# Antibody Fv variants against Streptococcus pyogenes SPy_0397

The target was UPF0298 protein SPy_0397/M5005_Spy0329 from Streptococcus pyogenes serotype M1.

Target sequence: MFQKQERIGLVVYLYYNRDARKLSKFGDLYYHSKRSRYLIIYINKNDLDTKLEEMRRLKCVKDIRPSAFDDIDRQFVGNLHRDETNNHQKG

Starting Fv, with heavy and light chains each numbered sequentially: VH: QITLKESGPTLVKPTQTLTLTCTVSGFSLTLYSVNWIRQPPGKALEWLGVIFPDDRKKYNAAFMSRLTITKDNSKNQVVLTMNNMDPVDTATYYCARGGGRDWPGGFDYWGQGTLVTVSS VL: DIQMTQSPSSLSASVGDRVTITCKASQDVDDWVAWYQQKPGKAPKLLIYDASNRFTGVPDRFSGSGYGTDFTFTISSLQPEDIATYFCQQGDYLPLTFGQGTKLEIK

Backbone model:
Amino acid sequence: MFQKQERIGLVVYLYYNRDARKLSKFGDLYYHSKRSRYLIIYINKNDLDTKLEEMRRLKCVKDIRPSAFDDIDRQFVGNLHRDETNNHQKG
Amino acid sequence: QITLKESGPTLVKPTQTLTLTCTVSGFSLTLYSVNWIRQPPGKALEWLGVIFPDDRKKYNAAFMSRLTITKDNSKNQVVLTMNNMDPVDTATYYCARGGGRDWPGGFDYWGQGTLVTVSS
Amino acid sequence: DIQMTQSPSSLSASVGDRVTITCKASQDVDDWVAWYQQKPGKAPKLLIYDASNRFTGVPDRFSGSGYGTDFTFTISSLQPEDIATYFCQQGDYLPLTFGQGTKLEIK
Repeated sequence: MFQKQERIGLVVYLYYNRDARKLSKFGDLYYHSKRSRYLIIYINKNDLDTKLEEMRRLKCVKDIRPSAFDDIDRQFVGNLHRDETNNHQKG
Repeated sequence: QITLKESGPTLVKPTQTLTLTCTVSGFSLTLYSVNWIRQPPGKALEWLGVIFPDDRKKYNAAFMSRLTITKDNSKNQVVLTMNNMDPVDTATYYCARGGGRDWPGGFDYWGQGTLVTVSS
Repeated sequence: DIQMTQSPSSLSASVGDRVTITCKASQDVDDWVAWYQQKPGKAPKLLIYDASNRFTGVPDRFSGSGYGTDFTFTISSLQPEDIATYFCQQGDYLPLTFGQGTKLEIK
């Protein structure tokens, strides 16, 4: 009954802090580290694949990783390869 | 005081490799991203790719197989390399700043552009 | 890819006229649109970023608005030096894409 309310935490690394506002439409912003240029956002587990795909299309997104607190979700395997796929083809 | 300037050959033959250098002044490549954009004669601008302060790159998929962007932070230079040039690649090539620590938005500063003609 | 479609492709107006150019995105781009001015033989110059913010030094007769897919660029009182081609751009979804341009002439 409450499966649709389960949330997963993502660490979204940005190239620049000023782009943080662009991520607010994807989930609930929990924390923004301006020093390390990342956001922690919580999203519905049911929306994960769709929102990951859209976030990876953004120029400002450097890397997406599972939150350490919520990190044992095997559905989040692809985060390790997102930027490598684009950058490795050239360099 | 912020400037970018493209330099390199203005004429290349089909199948040759184009190398263009963007020399920047008034900002640091360790803090700001530089983009390459081209404009074929009479046509819309086409975004080619970007290099970030940490040397990561993102490319337009249409050009990714033959495009390389590199930089040298100490020389204030960003280099575009495009293999296997074809007459359809004839365009004015621009480097432009877009993305950075205090960057407002958009491509805020552009080089003057350099016309590259690809012909026999 | 997100296509940016401008209207009109060209227009003529008199000094002092209000000029409006529109840009439609093929997908929702929030307010992540920029507008540029390009004079013949010159590089584009940034006028508007994030749909409605004027870049430093841009006269206040230039303005922009919009959210989602429909964007408007306005020159409130056309000046002789505003002869140029104007482009919209979505600047956040890869690949970054530009409109085809609107050529503005003074009659």

All structures and the direction of every change in binding were computed predictions, unconfirmed by measurement.

Step 1. Heavy R101E reversed the charge of a CDR-H3 residue that only grazed target Y16. The variant ranked far better than the start and became the best design so far. The glutamate lay against target Y16, N17 and R37 and hydrogen-bonded to the side chain and backbone of N17. An acid probably suited this basic neighborhood much better than another arginine.

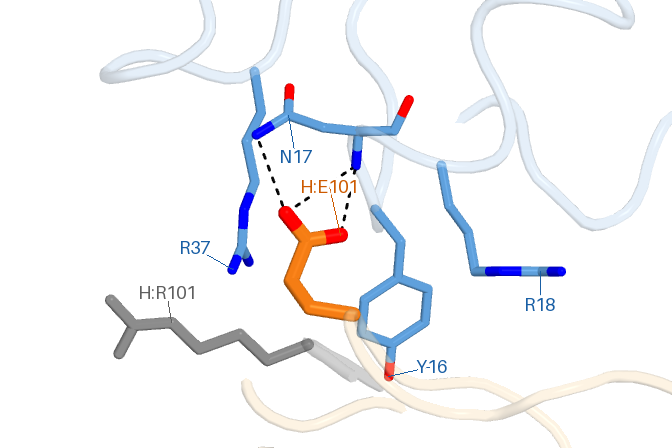
Heavy R101E beside target Y16, N17, R18 and R37, with the old side chain gray, the new one orange and target residues blue. Only one of the repeated predictions is pictured each time, with dashes for its possible hydrogen bonds; the discussion ignores those that don't recur across predictions.

Step 2. Heavy F107W in CDR-H3 and light Q27I in CDR-L1 replaced residues in marginal contact with target K59 and R57, respectively. The pair scored about level with the best design so far and was not kept. Both new side chains stayed at the margin, which may explain why they mattered little.

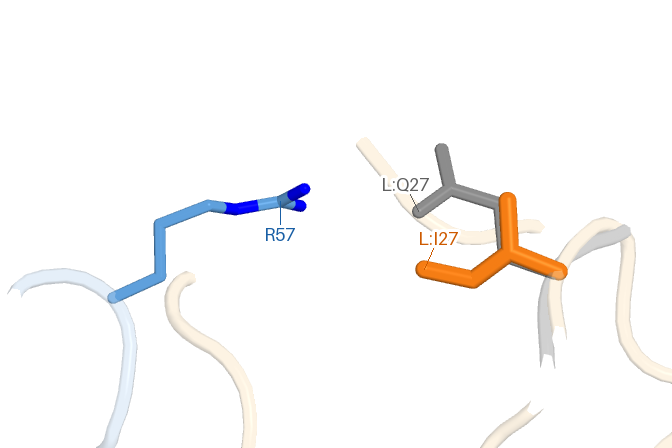
Light Q27I near target R57.

Step 3. Heavy P104Q changed a CDR-H3 proline whose backbone hydrogen-bonded to target R18, while light W32Q removed a CDR-L1 ring resting on target K22. Together they were predicted to diminish binding greatly, and both were dropped. Heavy Q104 touched target Y16, R18 and D19, and light Q32 hydrogen-bonded to K22. However, hydrogen bonds from heavy S33 to target Y16 and from heavy E101 to the target N17 backbone disappeared. Losing the proline may have unsettled the loop, though neither replacement was tested alone.

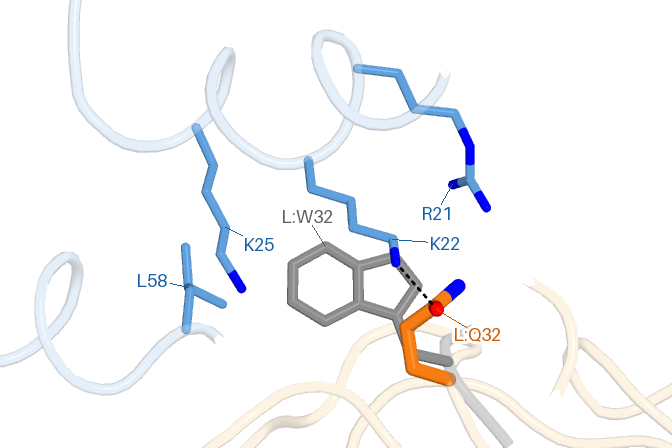
Light W32Q among target R21, K22, K25 and L58.

Step 4. Heavy K58I was combined with light D31Q. The CDR-H2 lysine had leaned on target Y15 and hydrogen-bonded to the backbone of L58, K59 and V61, whereas the CDR-L1 aspartate only brushed target R21. This variant scored far below the best design so far and was discarded. It could not be placed reliably on the target, so there were no new contacts to explain the drop.

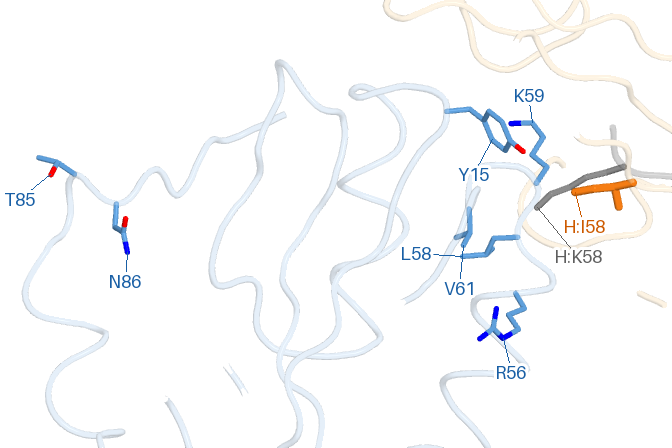
Heavy K58I with target residues including Y15, L58, K59 and V61.

Step 5. Light Q27I was tried alone, replacing the glutamine that skimmed target R57. The ranking was essentially unchanged, and the glutamine stayed. Isoleucine hardly reached R57 either, suggesting that a hydrophobic group had little to cover there.

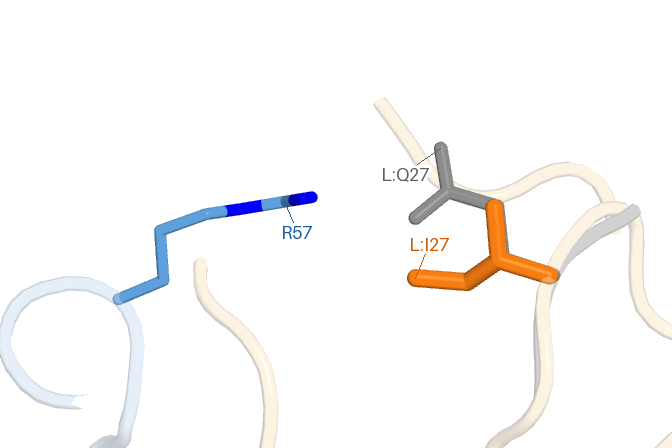
Light Q27I beside target R57.

Step 6. Heavy W103Q replaced a CDR-H3 tryptophan that lay against target R18 and bonded to it through the backbone, and light Q27K put a positive charge at the position near target R57. The pair ranked better and was carried forward. Heavy Q103 kept the backbone hydrogen bond, and light K27 formed a salt bridge with target E54. The large ring appeared dispensable, but this step could not apportion the gain.

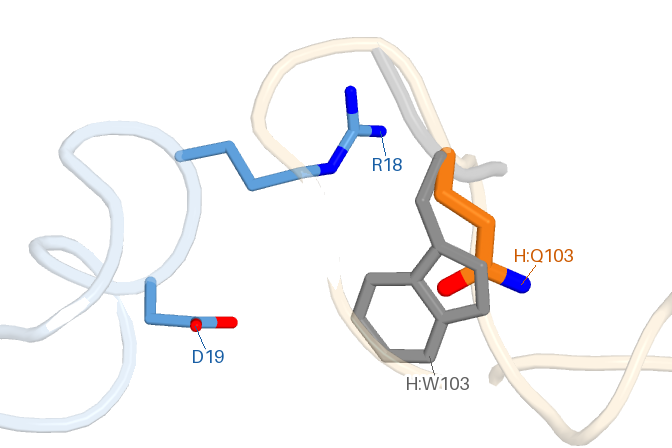
Heavy W103Q near target R18 and D19.

Step 7. Heavy S33E/R56D introduced two acids. The CDR-H1 serine had hydrogen-bonded to target Y16, while the CDR-H2 arginine had contacted target Y15 and K62 and bonded to the K62 backbone. The combination was predicted to boost binding and became the best design so far. Heavy E33 touched and hydrogen-bonded to target Y16 and added a salt bridge with K59; heavy D56 rested against target Y15 and hydrogen-bonded to it. Better charge matching near the target's lysines was a plausible reason, with neither replacement isolated.

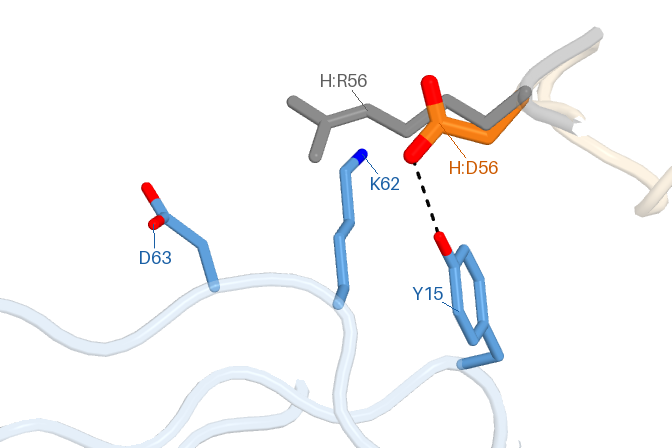
Heavy R56D beside target Y15, K62 and D63.

Step 8. Heavy G99M added a side chain where the CDR-H3 backbone bonded to target Y16, and light D30T replaced a CDR-L1 acid paired with target K25. The variant ranked worse and was set aside. Methionine contacted target Y16 and R18, but heavy E101 lost its contact with Y16, and threonine scarcely reached K25. Crowding in CDR-H3, the missing salt bridge or both could have been responsible.

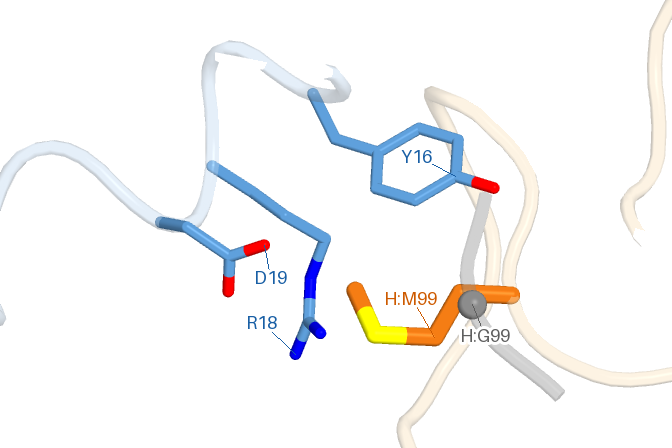
Heavy G99M near target Y16, R18 and D19.

Step 9. Heavy Y32D/K58F changed a CDR-H1 tyrosine at the fringe of target Y16 and the lysine that bonded to the target backbone at L58, K59 and V61. The result roughly tied with the best design so far and was not adopted. Heavy D32 remained peripheral, while heavy F58 settled against target Y15 and K59. Aromatic packing may have compensated for the lost hydrogen bonds.

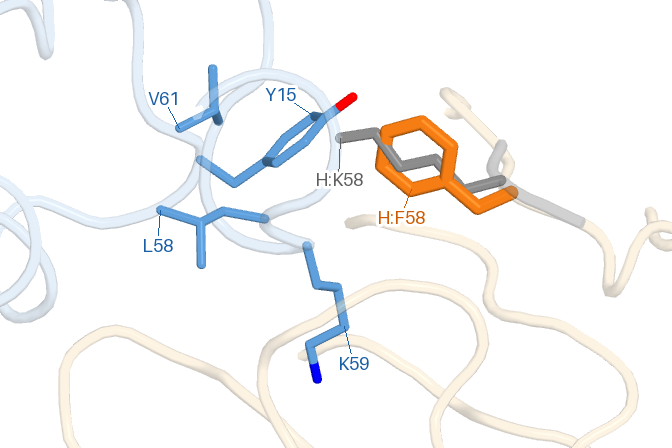
Heavy K58F among target Y15, L58, K59 and V61.

Step 10. Heavy E101D shortened the acid contacting target Y16, N17 and, by now through a salt bridge, R37. Alongside it, light D92L replaced a CDR-L3 aspartate that paired with target K22 but sat near the like-charged D19. Predicted binding held about steady, and neither was kept. Heavy D101 preserved the R37 bridge and the bond to the N17 backbone. Light L92 touched target K22 and L58 and kept its backbone bond to K59, so added packing and reduced repulsion may have offset the lost charge pair.

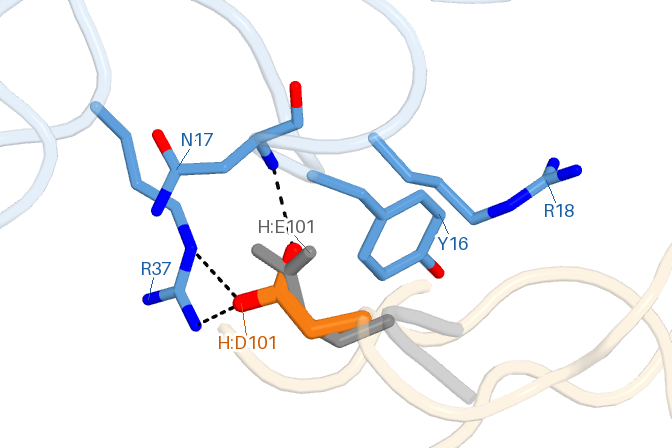
Heavy E101D beside target Y16, N17, R18 and R37.

Step 11. Light L94Y enlarged a CDR-L3 leucine that fitted against target R57 and K59 and shared a backbone hydrogen bond with R57. It ranked far worse, so leucine stayed. Tyrosine kept that bond, contacted target L58 and K59 and bonded to the K59 backbone. Meanwhile heavy F52 lost contact with target Y16 and K59, and heavy E33 lost its packing against Y16. The bulkier ring probably disturbed the neighboring heavy-chain fit.

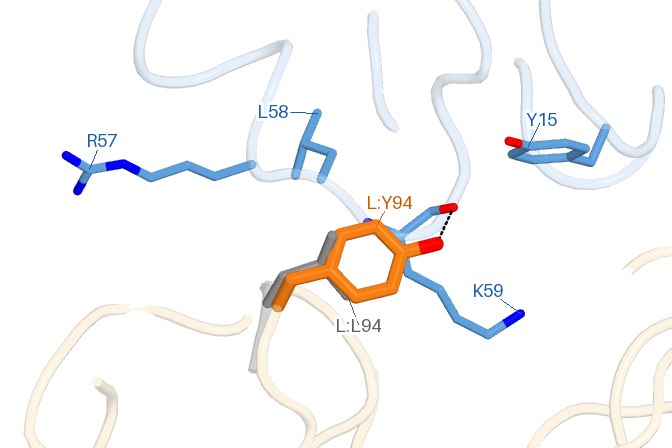
Light L94Y among target Y15, R57, L58 and K59.

Step 12. Light W32D put an acid in place of the tryptophan lying against target K22 and L58. It scored on a par with the best design so far and was not retained. The aspartate formed a salt bridge with K22, which plausibly made up for the lost ring.

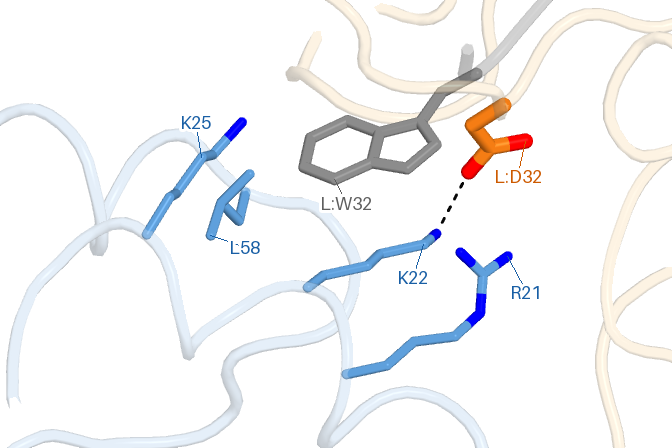
Light W32D near target R21, K22, K25 and L58.

Step 13. Light K27Q restored the original residue where the lysine no longer held any lasting target contact. The ranking hardly moved, and lysine remained. Glutamine hydrogen-bonded to target R57. The position's indifference hinted that heavy W103Q had mattered more in step 6, although the surrounding design had since changed.

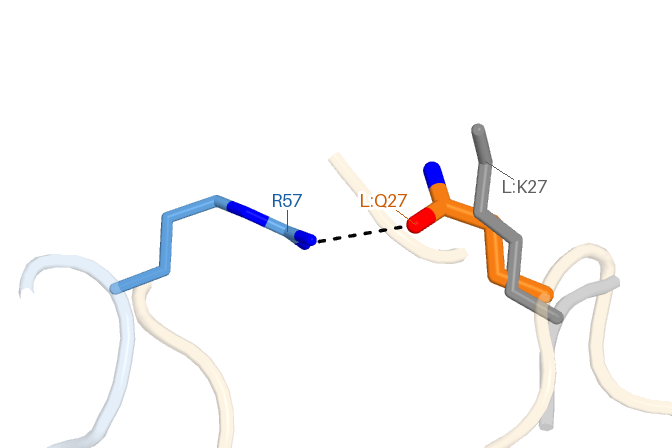
Light K27Q beside target R57.

Step 14. Heavy P53D replaced a CDR-H2 proline resting on target Y16. It was predicted to leave binding about the same and was not carried forward. Aspartate kept that contact and gained a salt bridge with target R37. Because heavy E101 already paired with R37, a second acid may have added little.

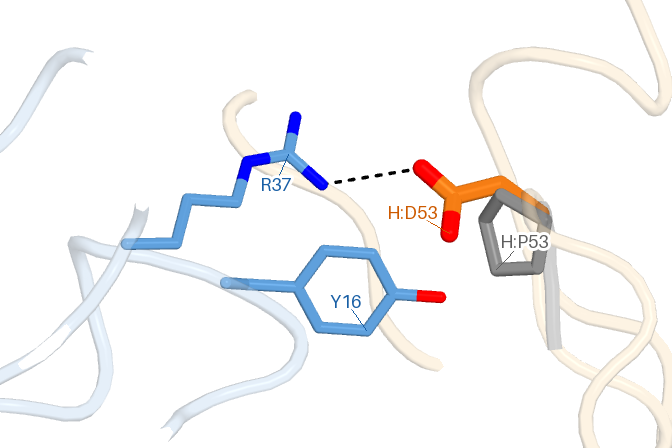
Heavy P53D near target Y16 and R37.

Step 15. Heavy P104I, at a proline now only grazing target R18, was paired with light W32D, at the ring contacting target K22 and L58. The variant ranked about even with the best design so far, which stood. Isoleucine stayed marginal, and aspartate again paired with K22. Neither proline nor tryptophan seemed essential, so the drop in step 3 more likely reflected one or both glutamines in that earlier design.

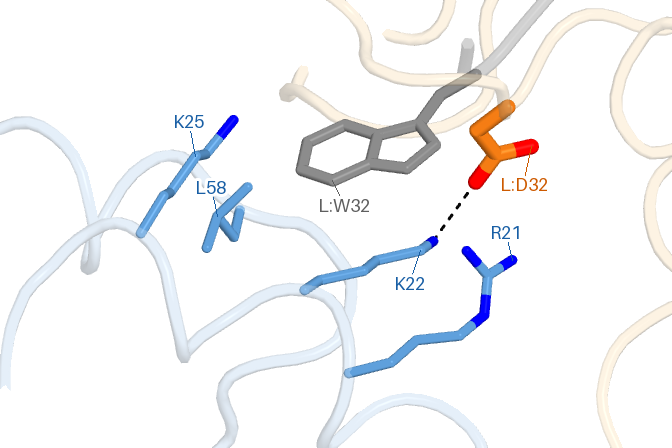
Light W32D among target R21, K22, K25 and L58.

Step 16. Heavy D56V/G99Y replaced the aspartate hydrogen-bonded to target Y15 and the glycine whose backbone bonded to target Y16. The pair scored far below the best design so far and was dropped. Valine touched Y15 without a hydrogen bond. Tyrosine contacted target Y16, R18 and D19 and bonded to R18, yet heavy E33, F52 and P53 all lost their packing against Y16. As in step 8, bulk at heavy position 99 may have displaced useful contacts, though the accompanying replacement could also have contributed.

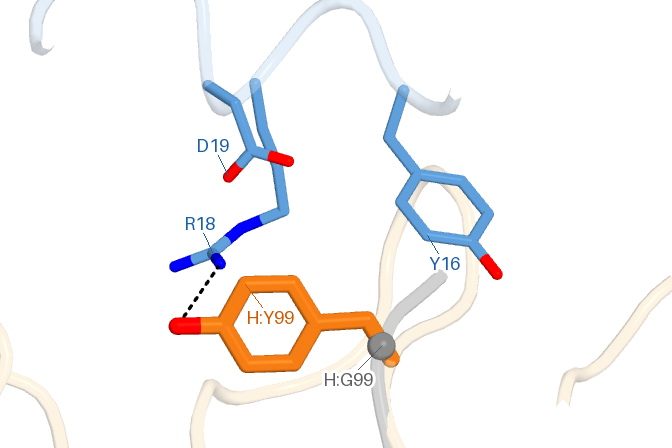
Heavy G99Y beside target Y16, R18 and D19.

The best design overall came from step 7. It carried heavy S33E/R56D/R101E/W103Q and light Q27K, ranked far better than the start and had a confidently predicted interface.

Final sequence: VH: QITLKESGPTLVKPTQTLTLTCTVSGFSLTLYEVNWIRQPPGKALEWLGVIFPDDDKKYNAAFMSRLTITKDNSKNQVVLTMNNMDPVDTATYYCARGGGEDQPGGFDYWGQGTLVTVSS VL: DIQMTQSPSSLSASVGDRVTITCKASKDVDDWVAWYQQKPGKAPKLLIYDASNRFTGVPDRFSGSGYGTDFTFTISSLQPEDIATYFCQQGDYLPLTFGQGTKLEIK

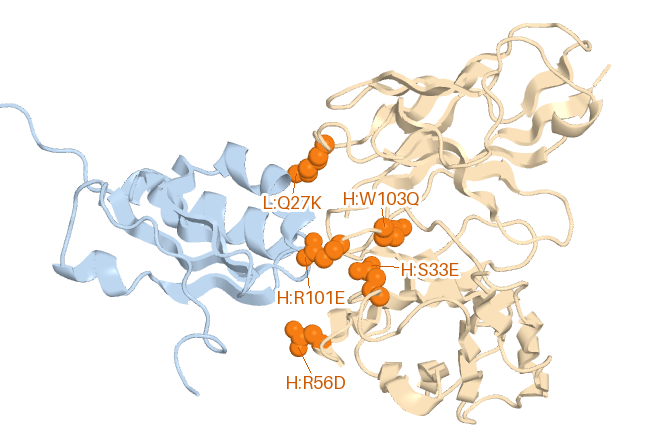
The whole final complex, with the target pale blue, the binder pale orange and side chains that differ from the start as orange spheres.

The predictions favored acids facing this largely basic site, together with a close fit around target Y15, Y16 and K59. The clearest preference was for an acid at heavy position 101, near target N17 and R37. Heavy E33 and D56 were favored as a pair, and glutamine sufficed at heavy position 103 for the backbone bond to target R18. Heavy F52 supplied aromatic packing and light L94 a compact hydrophobic fit, while heavy D54 paired with target K62 and light-chain aspartates met target R21, K22 and K25.

Heavy position 58 appeared to accept either lysine's hydrogen bonds or phenylalanine's packing, light position 32 took tryptophan or aspartate, and light position 27 mattered little. The predictions disfavored tyrosine at light position 94. On the evidence of paired replacements only, they also disfavored large side chains at heavy position 99, heavy P104Q with light W32Q, and heavy K58I with light D31Q. Variants that gained local contacts while loosening those around target Y16 consistently ranked worse.